The target was a bacterial DUF1820 domain-containing protein.

Target sequence: MSLKKTYKVIFYNNEDIYEIYASHVYPSELYGFIEVEQLLFGEKSQLLVDPSEERLKNEFTGVKRTYIPMNAIVRIDEVEQEGTPKISGSRSSVASFPSGGRPDKS

Starting minibinder sequence: HDHYGKKYKIIKIKLKKGLFKNHYTVTFRLQDEDGEISNLYIDVYTDTTNPKEIIEIGRVSAEEFIKELEQ

Predicted structure:
Amino acid sequence: MSLKKTYKVIFYNNEDIYEIYASHVYPSELYGFIEVEQLLFGEKSQLLVDPSEERLKNEFTGVKRTYIPMNAIVRIDEVEQEGTPKISGSRSSVASFPSGGRPDKS
Amino acid sequence: HDHYGKKYKIIKIKLKKGLFKNHYTVTFRLQDEDGEISNLYIDVYTDTTNPKEIIEIGRVSAEEFIKELEQ
Repeated sequence: MSLKKTYKVIFYNNEDIYEIYASHVYPSELYGFIEVEQLLFGEKSQLLVDPSEERLKNEFTGVKRTYIPMNAIVRIDEVEQEGTPKISGSRSSVASFPSGGRPDKS
Repeated sequence: HDHYGKKYKIIKIKLKKGLFKNHYTVTFRLQDEDGEISNLYIDVYTDTTNPKEIIEIGRVSAEEFIKELEQ
């Protein structure tokens, strides 16, 4: 009977893109941040365990509240069902190119 | 509301590279007086590559944030 809402929050953190699901997402009274509470991690339902989901669980176990800078937020969606939280590496594009700053020269 | 006005301490700091050159993320794990844990992510943009200097820049922002939480 609860009118529980589920939000998908995608944000940049470290070299990675985090996708997390939470039931409480709102602007902080502190300027420039989004507060995320009551993160949702799915039950183990498959034979394959996603390592990035496990890293996320370890990072957020015991965490009551997370403050994310607004300019790190890629998007926030209200969704019908929680998906699988994950960490995607953003550095694949960097790793695909040699540093263009191979400085010298010639 | 009810997490404001409490005292906080930083119990863990983690520095990682961000998405772009000269961009870093410093994560501060906070513990309030009731033992509750929060994560605070701080973006740092800087030309230095010295980890201690980067953390110091982020700590200034984190301490300003904590000061507001404690009010």

All structures and outcomes here were computational predictions about the interface, not measurements.

In the first round, the L19E+E36G variant was predicted to associate with the target about as readily as the baseline, meaning the best design so far. The binder's L19, in a loop, had rested against target Y12 and E15, whereas glutamate only grazed E15. On the binder's third strand, glycine gave up the salt bridge from E36 to target K64. Neither contact seemed essential, though small shifts elsewhere may have compensated. The starting design remained the baseline.

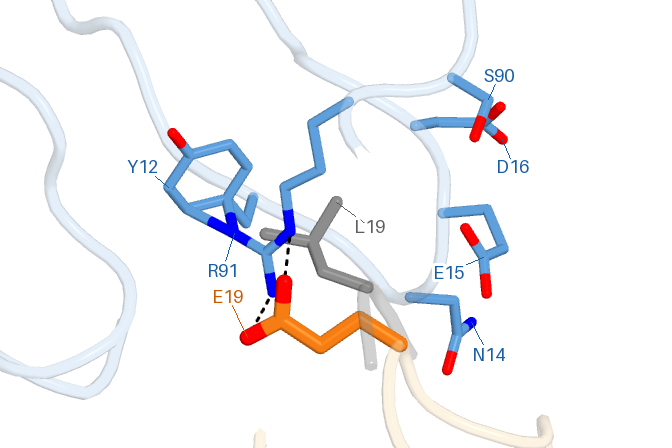
L19E near target Y12, N14 and E15, with the old side chain in gray, the new one in orange and target residues in blue. Throughout, dashed lines are the polar contacts of just the one model drawn; the text goes by what most predictions agree on, which may be fewer bonds.

The F65L variant was likely to bind about as avidly as the baseline. From the binder's helix, F65 had packed against a hydrophobic patch formed by target L30, F33 and Y67. Leucine kept L30 and F33 but no longer reached Y67, suggesting that a smaller nonpolar side chain could do the job. The baseline did not change.

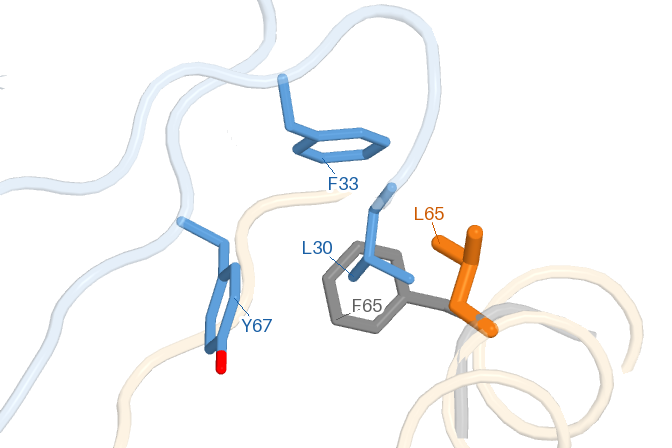
F65L with target L30, F33 and Y67.

Under S38M, predicted affinity went down. The binder's S38 sat on the third strand against target R65 and Y67, beside the backbone hydrogen bonds joining the two proteins. With methionine, the complex could not be modelled reliably. A long side chain may have crowded this strand pairing, and serine stayed.

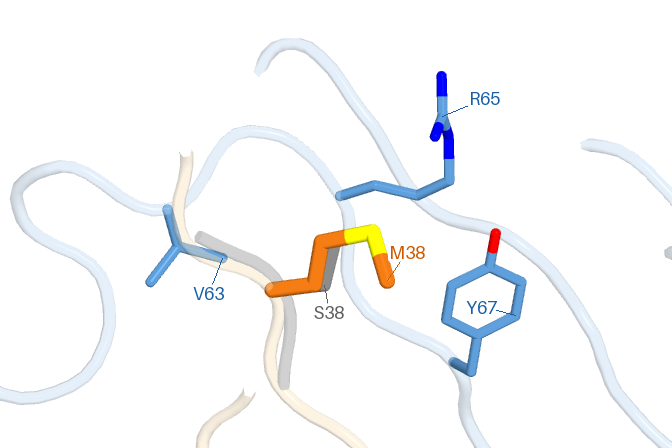
S38M with target V63, R65 and Y67.

The takeaway for F65V was that predicted binding deteriorated sharply. No dependable binding arrangement emerged, so the explanation could only be inferred. Valine is shorter than leucine and less suited to a helix, and it may have failed to reach target L30 and F33. It was discarded.

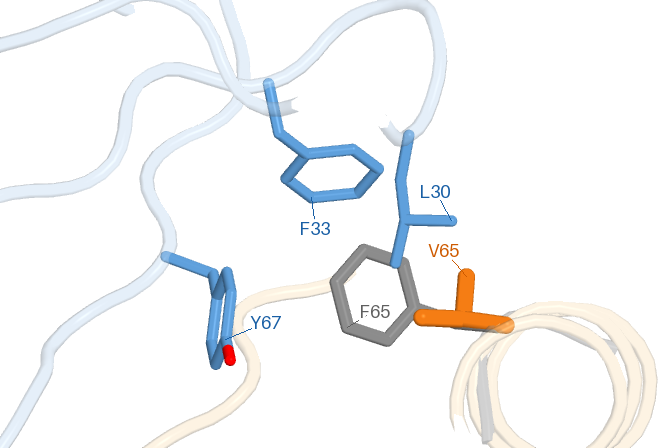
F65V laid onto the earlier design's pose, with target L30, F33 and Y67.

The F65Y variant was expected to associate far less readily than the baseline, and was also dropped. Its position on the target was uncertain. Tyrosine adds only a hydroxyl to phenylalanine, but that polar tip may have lacked room or a hydrogen-bond partner against target L30, F33 and Y67.

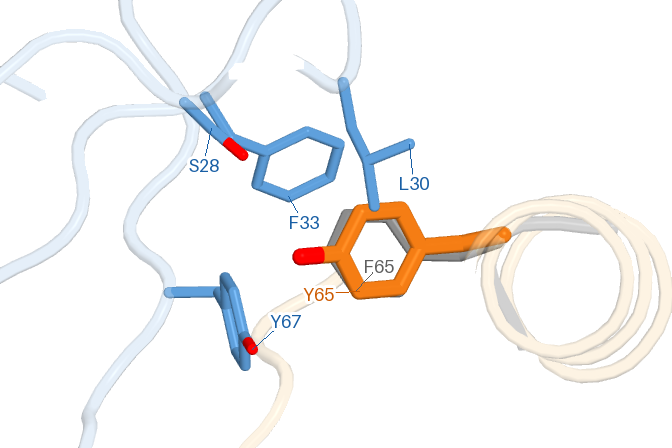
F65Y superimposed on the earlier design's pose, with target S28, L30, F33 and Y67.

The K16E variant was likely to bind much less avidly than the baseline. K16, on the binder's first strand, had lain against target N14, and the charge reversal left no trustworthy model of the complex. Because N14 is followed by the acidic E15 and D16, repulsion was a plausible cause. Lysine was retained.

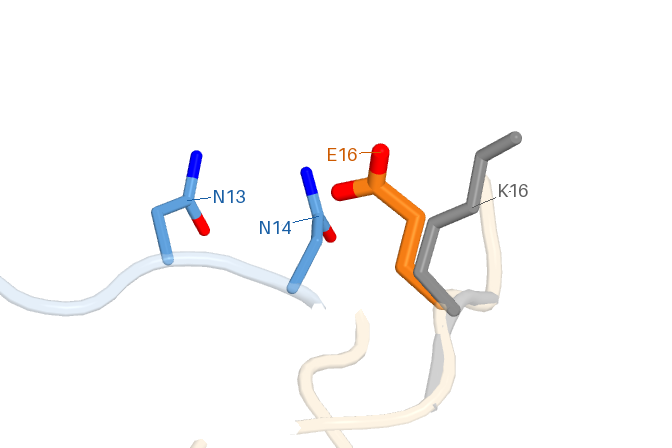
K16E placed on the earlier design's pose, with target N13 and N14.

Under Y4Q, computed affinity fell. From the binder's N-terminal loop, Y4 had hydrogen-bonded to target S28, E35 and the backbone of E29 while packing against E29 and L30. Glutamine made no lasting contact. It can form hydrogen bonds too, so the tyrosine's rigid ring probably mattered for both packing and positioning. Y4 stayed.

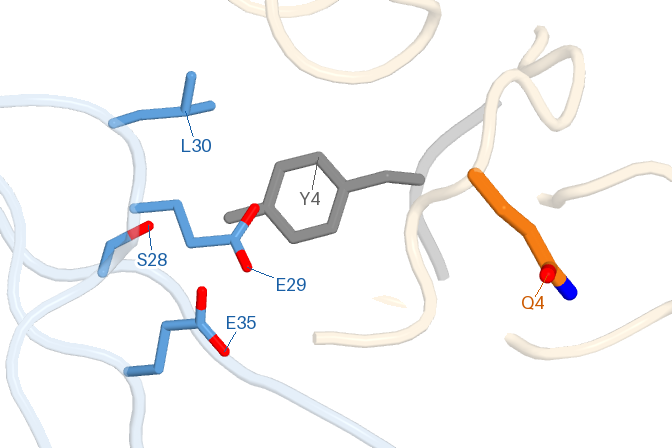
Y4Q with target S28, E29, L30 and E35.

For H1F+N39E, the upshot was weaker predicted binding, and neither mutation was kept. The binder's first residue merely went from brushing target E29 to brushing Y26. On the third strand, glutamate preserved N39's packing against target V63 and T66 and its backbone hydrogen bonds to R65 and Y67. However, binder T25 lost its hydrogen bond to the target's N14 backbone, and binder Y41 lost its bond to E59. A negative charge near target E59 may have been unfavorable, though the mutations were not tested separately.

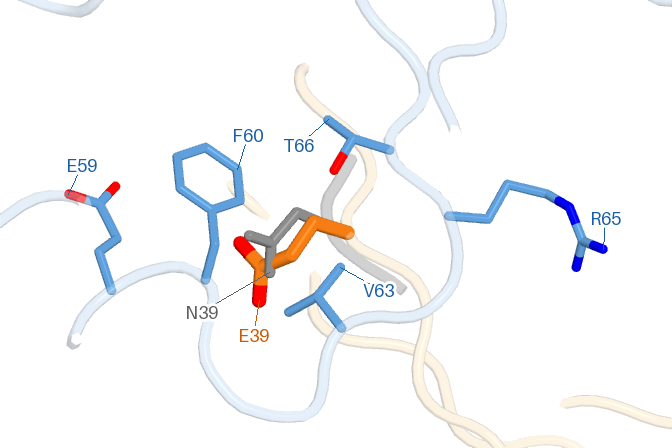
N39E with target E59, F60, V63, R65 and T66.

The N39V variant was predicted to associate more readily than the baseline, and replaced it. Valine kept the same packing against target V63 and T66 and the same backbone bonds to R65 and Y67, so new contacts did not explain the gain. Valine favors strands and is nonpolar, which probably suited this spot better than asparagine or glutamate.

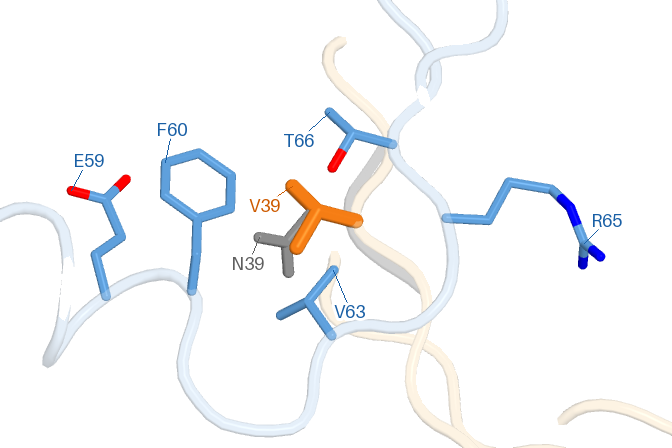
N39V with target E59, F60, V63, R65 and T66.

The L40K variant was likely to bind far less avidly than the new baseline. The binder's L40, also on the third strand, had packed against the rings of target F33 and Y67. Lysine yielded no credible docked arrangement, presumably because burying a charge in that hydrophobic patch was costly. Leucine remained.

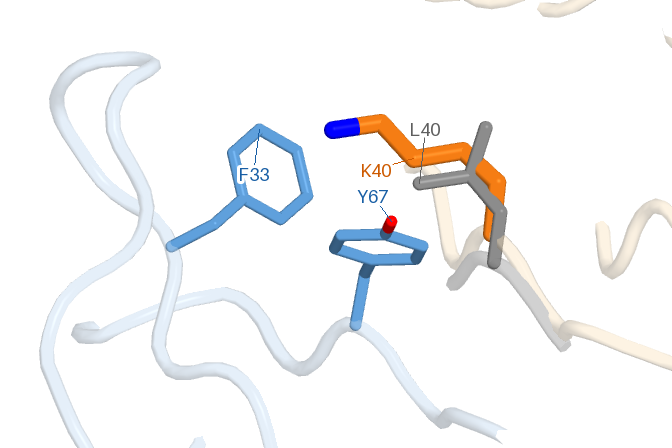
L40K overlaid on the earlier design's pose, with target F33 and Y67.

Under R29L+E36I, expected affinity dropped steeply, and the pair was rejected. R29, on the binder's second strand, had hydrogen-bonded to the backbone of target E59, while binder E36 had formed a salt bridge with K64. Neither replacement side chain could make such bonds, and the complex was not predicted with confidence. The earlier tolerance of E36G cast some suspicion on R29L, but isoleucine could have caused trouble of its own.

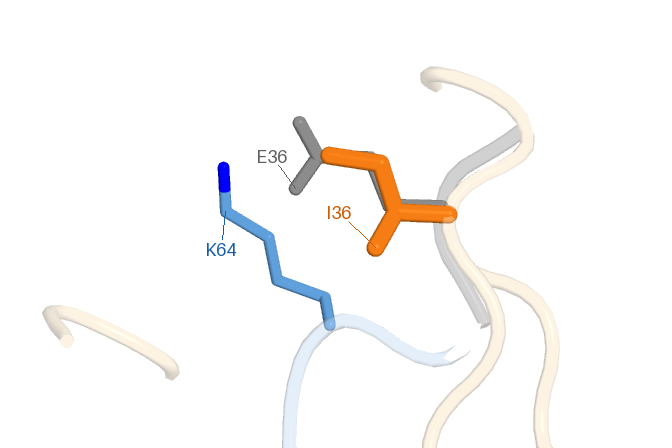
E36I laid onto the earlier design's pose, with target K64.

The takeaway for E36S+I42T was that modelled binding deteriorated. Serine lost the salt bridge and only skimmed target K64. Farther along the binder's third strand, I42 had packed against target F33, but threonine made no consistent contact, and neighboring Y41 lost touch with target I68. Given the E36G round, the lost hydrophobic packing seemed the likelier cause, though this was unproven. The baseline stood.

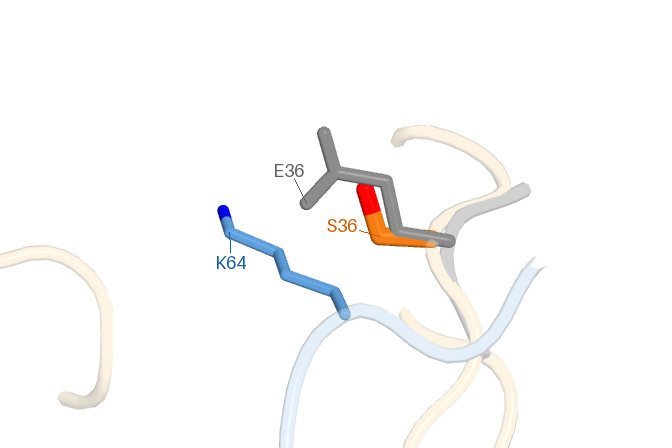
E36S with target K64.

The S38G+E68A variant was expected to associate much less readily than the baseline, and was set aside. Glycine at binder position 38 lost Y67 and only just reached R65 on the target, and binder V39 stopped packing against T66. In the binder's helix, alanine still contacted target L30, as E68 had. A flexible glycine may have loosened the pairing strand, although a contribution from E68A could not be excluded.

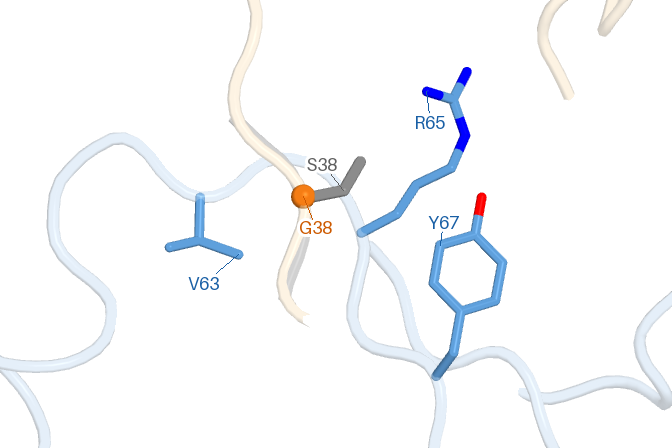
S38G with target V63, R65 and Y67.

The L19K variant was likely to bind about as well as the baseline. By then the binder's L19 made only glancing contact with target N14 and E15, and lysine leaned against Y12 instead. With both charges apparently tolerated, this loop position seemed to contribute little. The mutation was not carried forward.

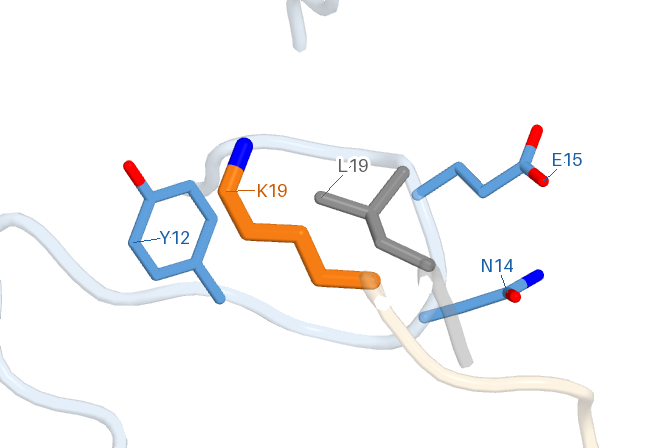
L19K with target Y12, N14 and E15.

Under F65L, this time on top of N39V, predicted affinity went up. Leucine again held target L30 and F33 while giving up Y67. Elsewhere, binder L69 regained packing against target L30, binder K16 formed a salt bridge with D16, and the backbone of binder G18 hydrogen-bonded to N14. The smaller side chain may have let the binder settle differently. A mutation that had been neutral in the starting design thus became part of the baseline.

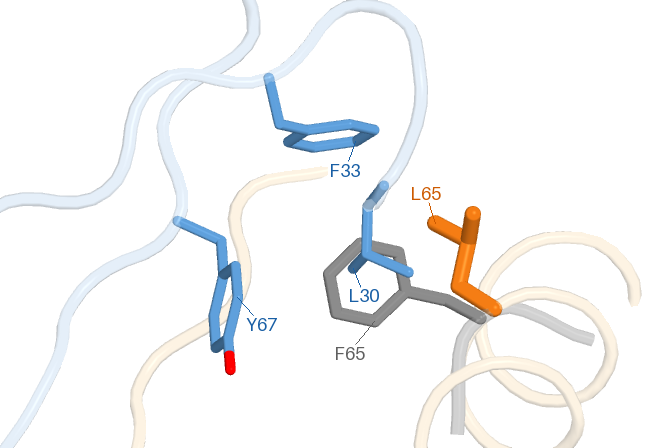
F65L with target L30, F33 and Y67.

For E56R, the result was a large deterioration in predicted binding. Neither glutamate nor arginine at this position in the binder's helix made sustained contact with the target. The newly acquired K16 salt bridge and G18 hydrogen bond disappeared, although binder H3 and Y4 gained bonds to target E35 and the E29 backbone, respectively. The effect was presumably indirect, and the contacts did not reveal its origin. E56 was kept.

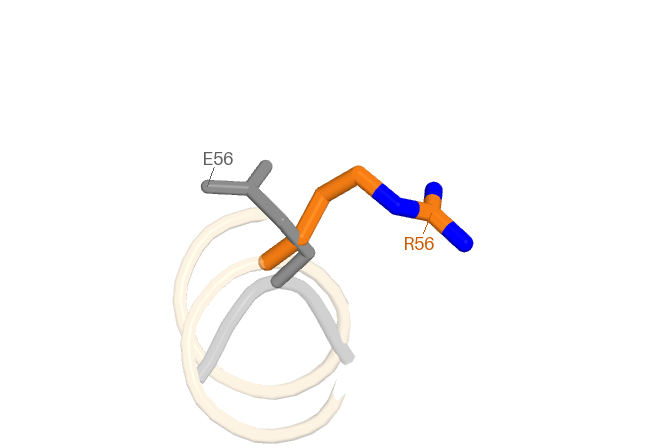
E56R, with no target residue close enough to be drawn.

The F20P+D43N variant was predicted to associate more readily than the baseline, and both mutations were adopted. Binder loop position 20 had no persistent target contact before or after. On the third strand, D43 had brushed target P69, and asparagine lightly touched N71 and A72 as well. Meanwhile, the backbone of binder H23 and binder T25 gained hydrogen bonds to target N14, and binder S38 packed against Y67. Proline may have organized the loop near N14, or removing a negative charge may have helped, but neither mutation was tested alone.

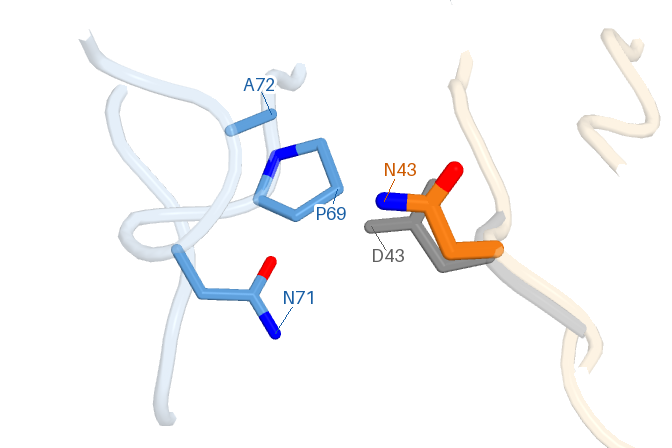
D43N with target P69, N71 and A72.

The best design overall was F20P+N39V+D43N+F65L, with a confidently modelled interface and far better predicted binding than the start.

Final sequence: HDHYGKKYKIIKIKLKKGLPKNHYTVTFRLQDEDGEISVLYINVYTDTTNPKEIIEIGRVSAEELIKELEQ

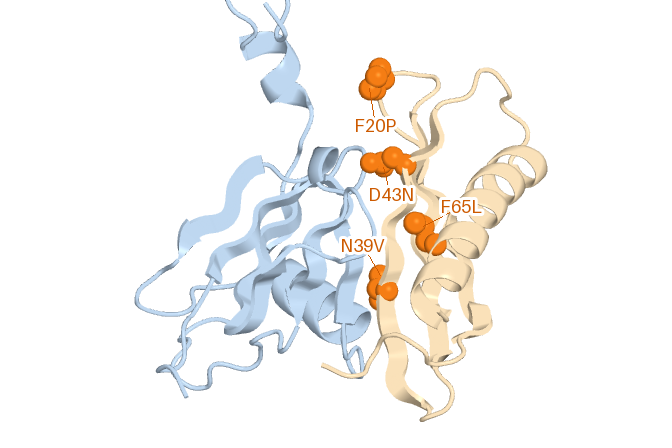
The final complex, with the target in pale blue, the binder in pale orange and side chains that differ from the start as orange spheres.

For this target, the predictions favored a binder strand, residues 37 to 41, pairing with the backbone of target K64, R65 and Y67. Along it, they preferred a small serine at 38, a nonpolar valine at 39 and a hydrophobic leucine at 40. Binder Y41 packed against target F11, N13, T66 and P69, but was never varied. The target's L30, F33 and Y67 patch called for nonpolar cover, with leucine or phenylalanine at binder 65, supported by L40, L69 and possibly I42.

At the edges, the models favored tyrosine at binder 4 for target S28, E29 and E35, lysine at 16 near target D16, and hydrogen-bond partners for target N14. Binder R29 looked worth preserving, whereas position 19 and perhaps the E36 salt bridge were more forgiving. The predictions argued against charge at 40, glutamate at 16, methionine at 38, valine or tyrosine at 65, and arginine at 56 despite its lack of target contact. Glycine at 38 and glutamate at 39 were also suspect, though each was seen only alongside another mutation.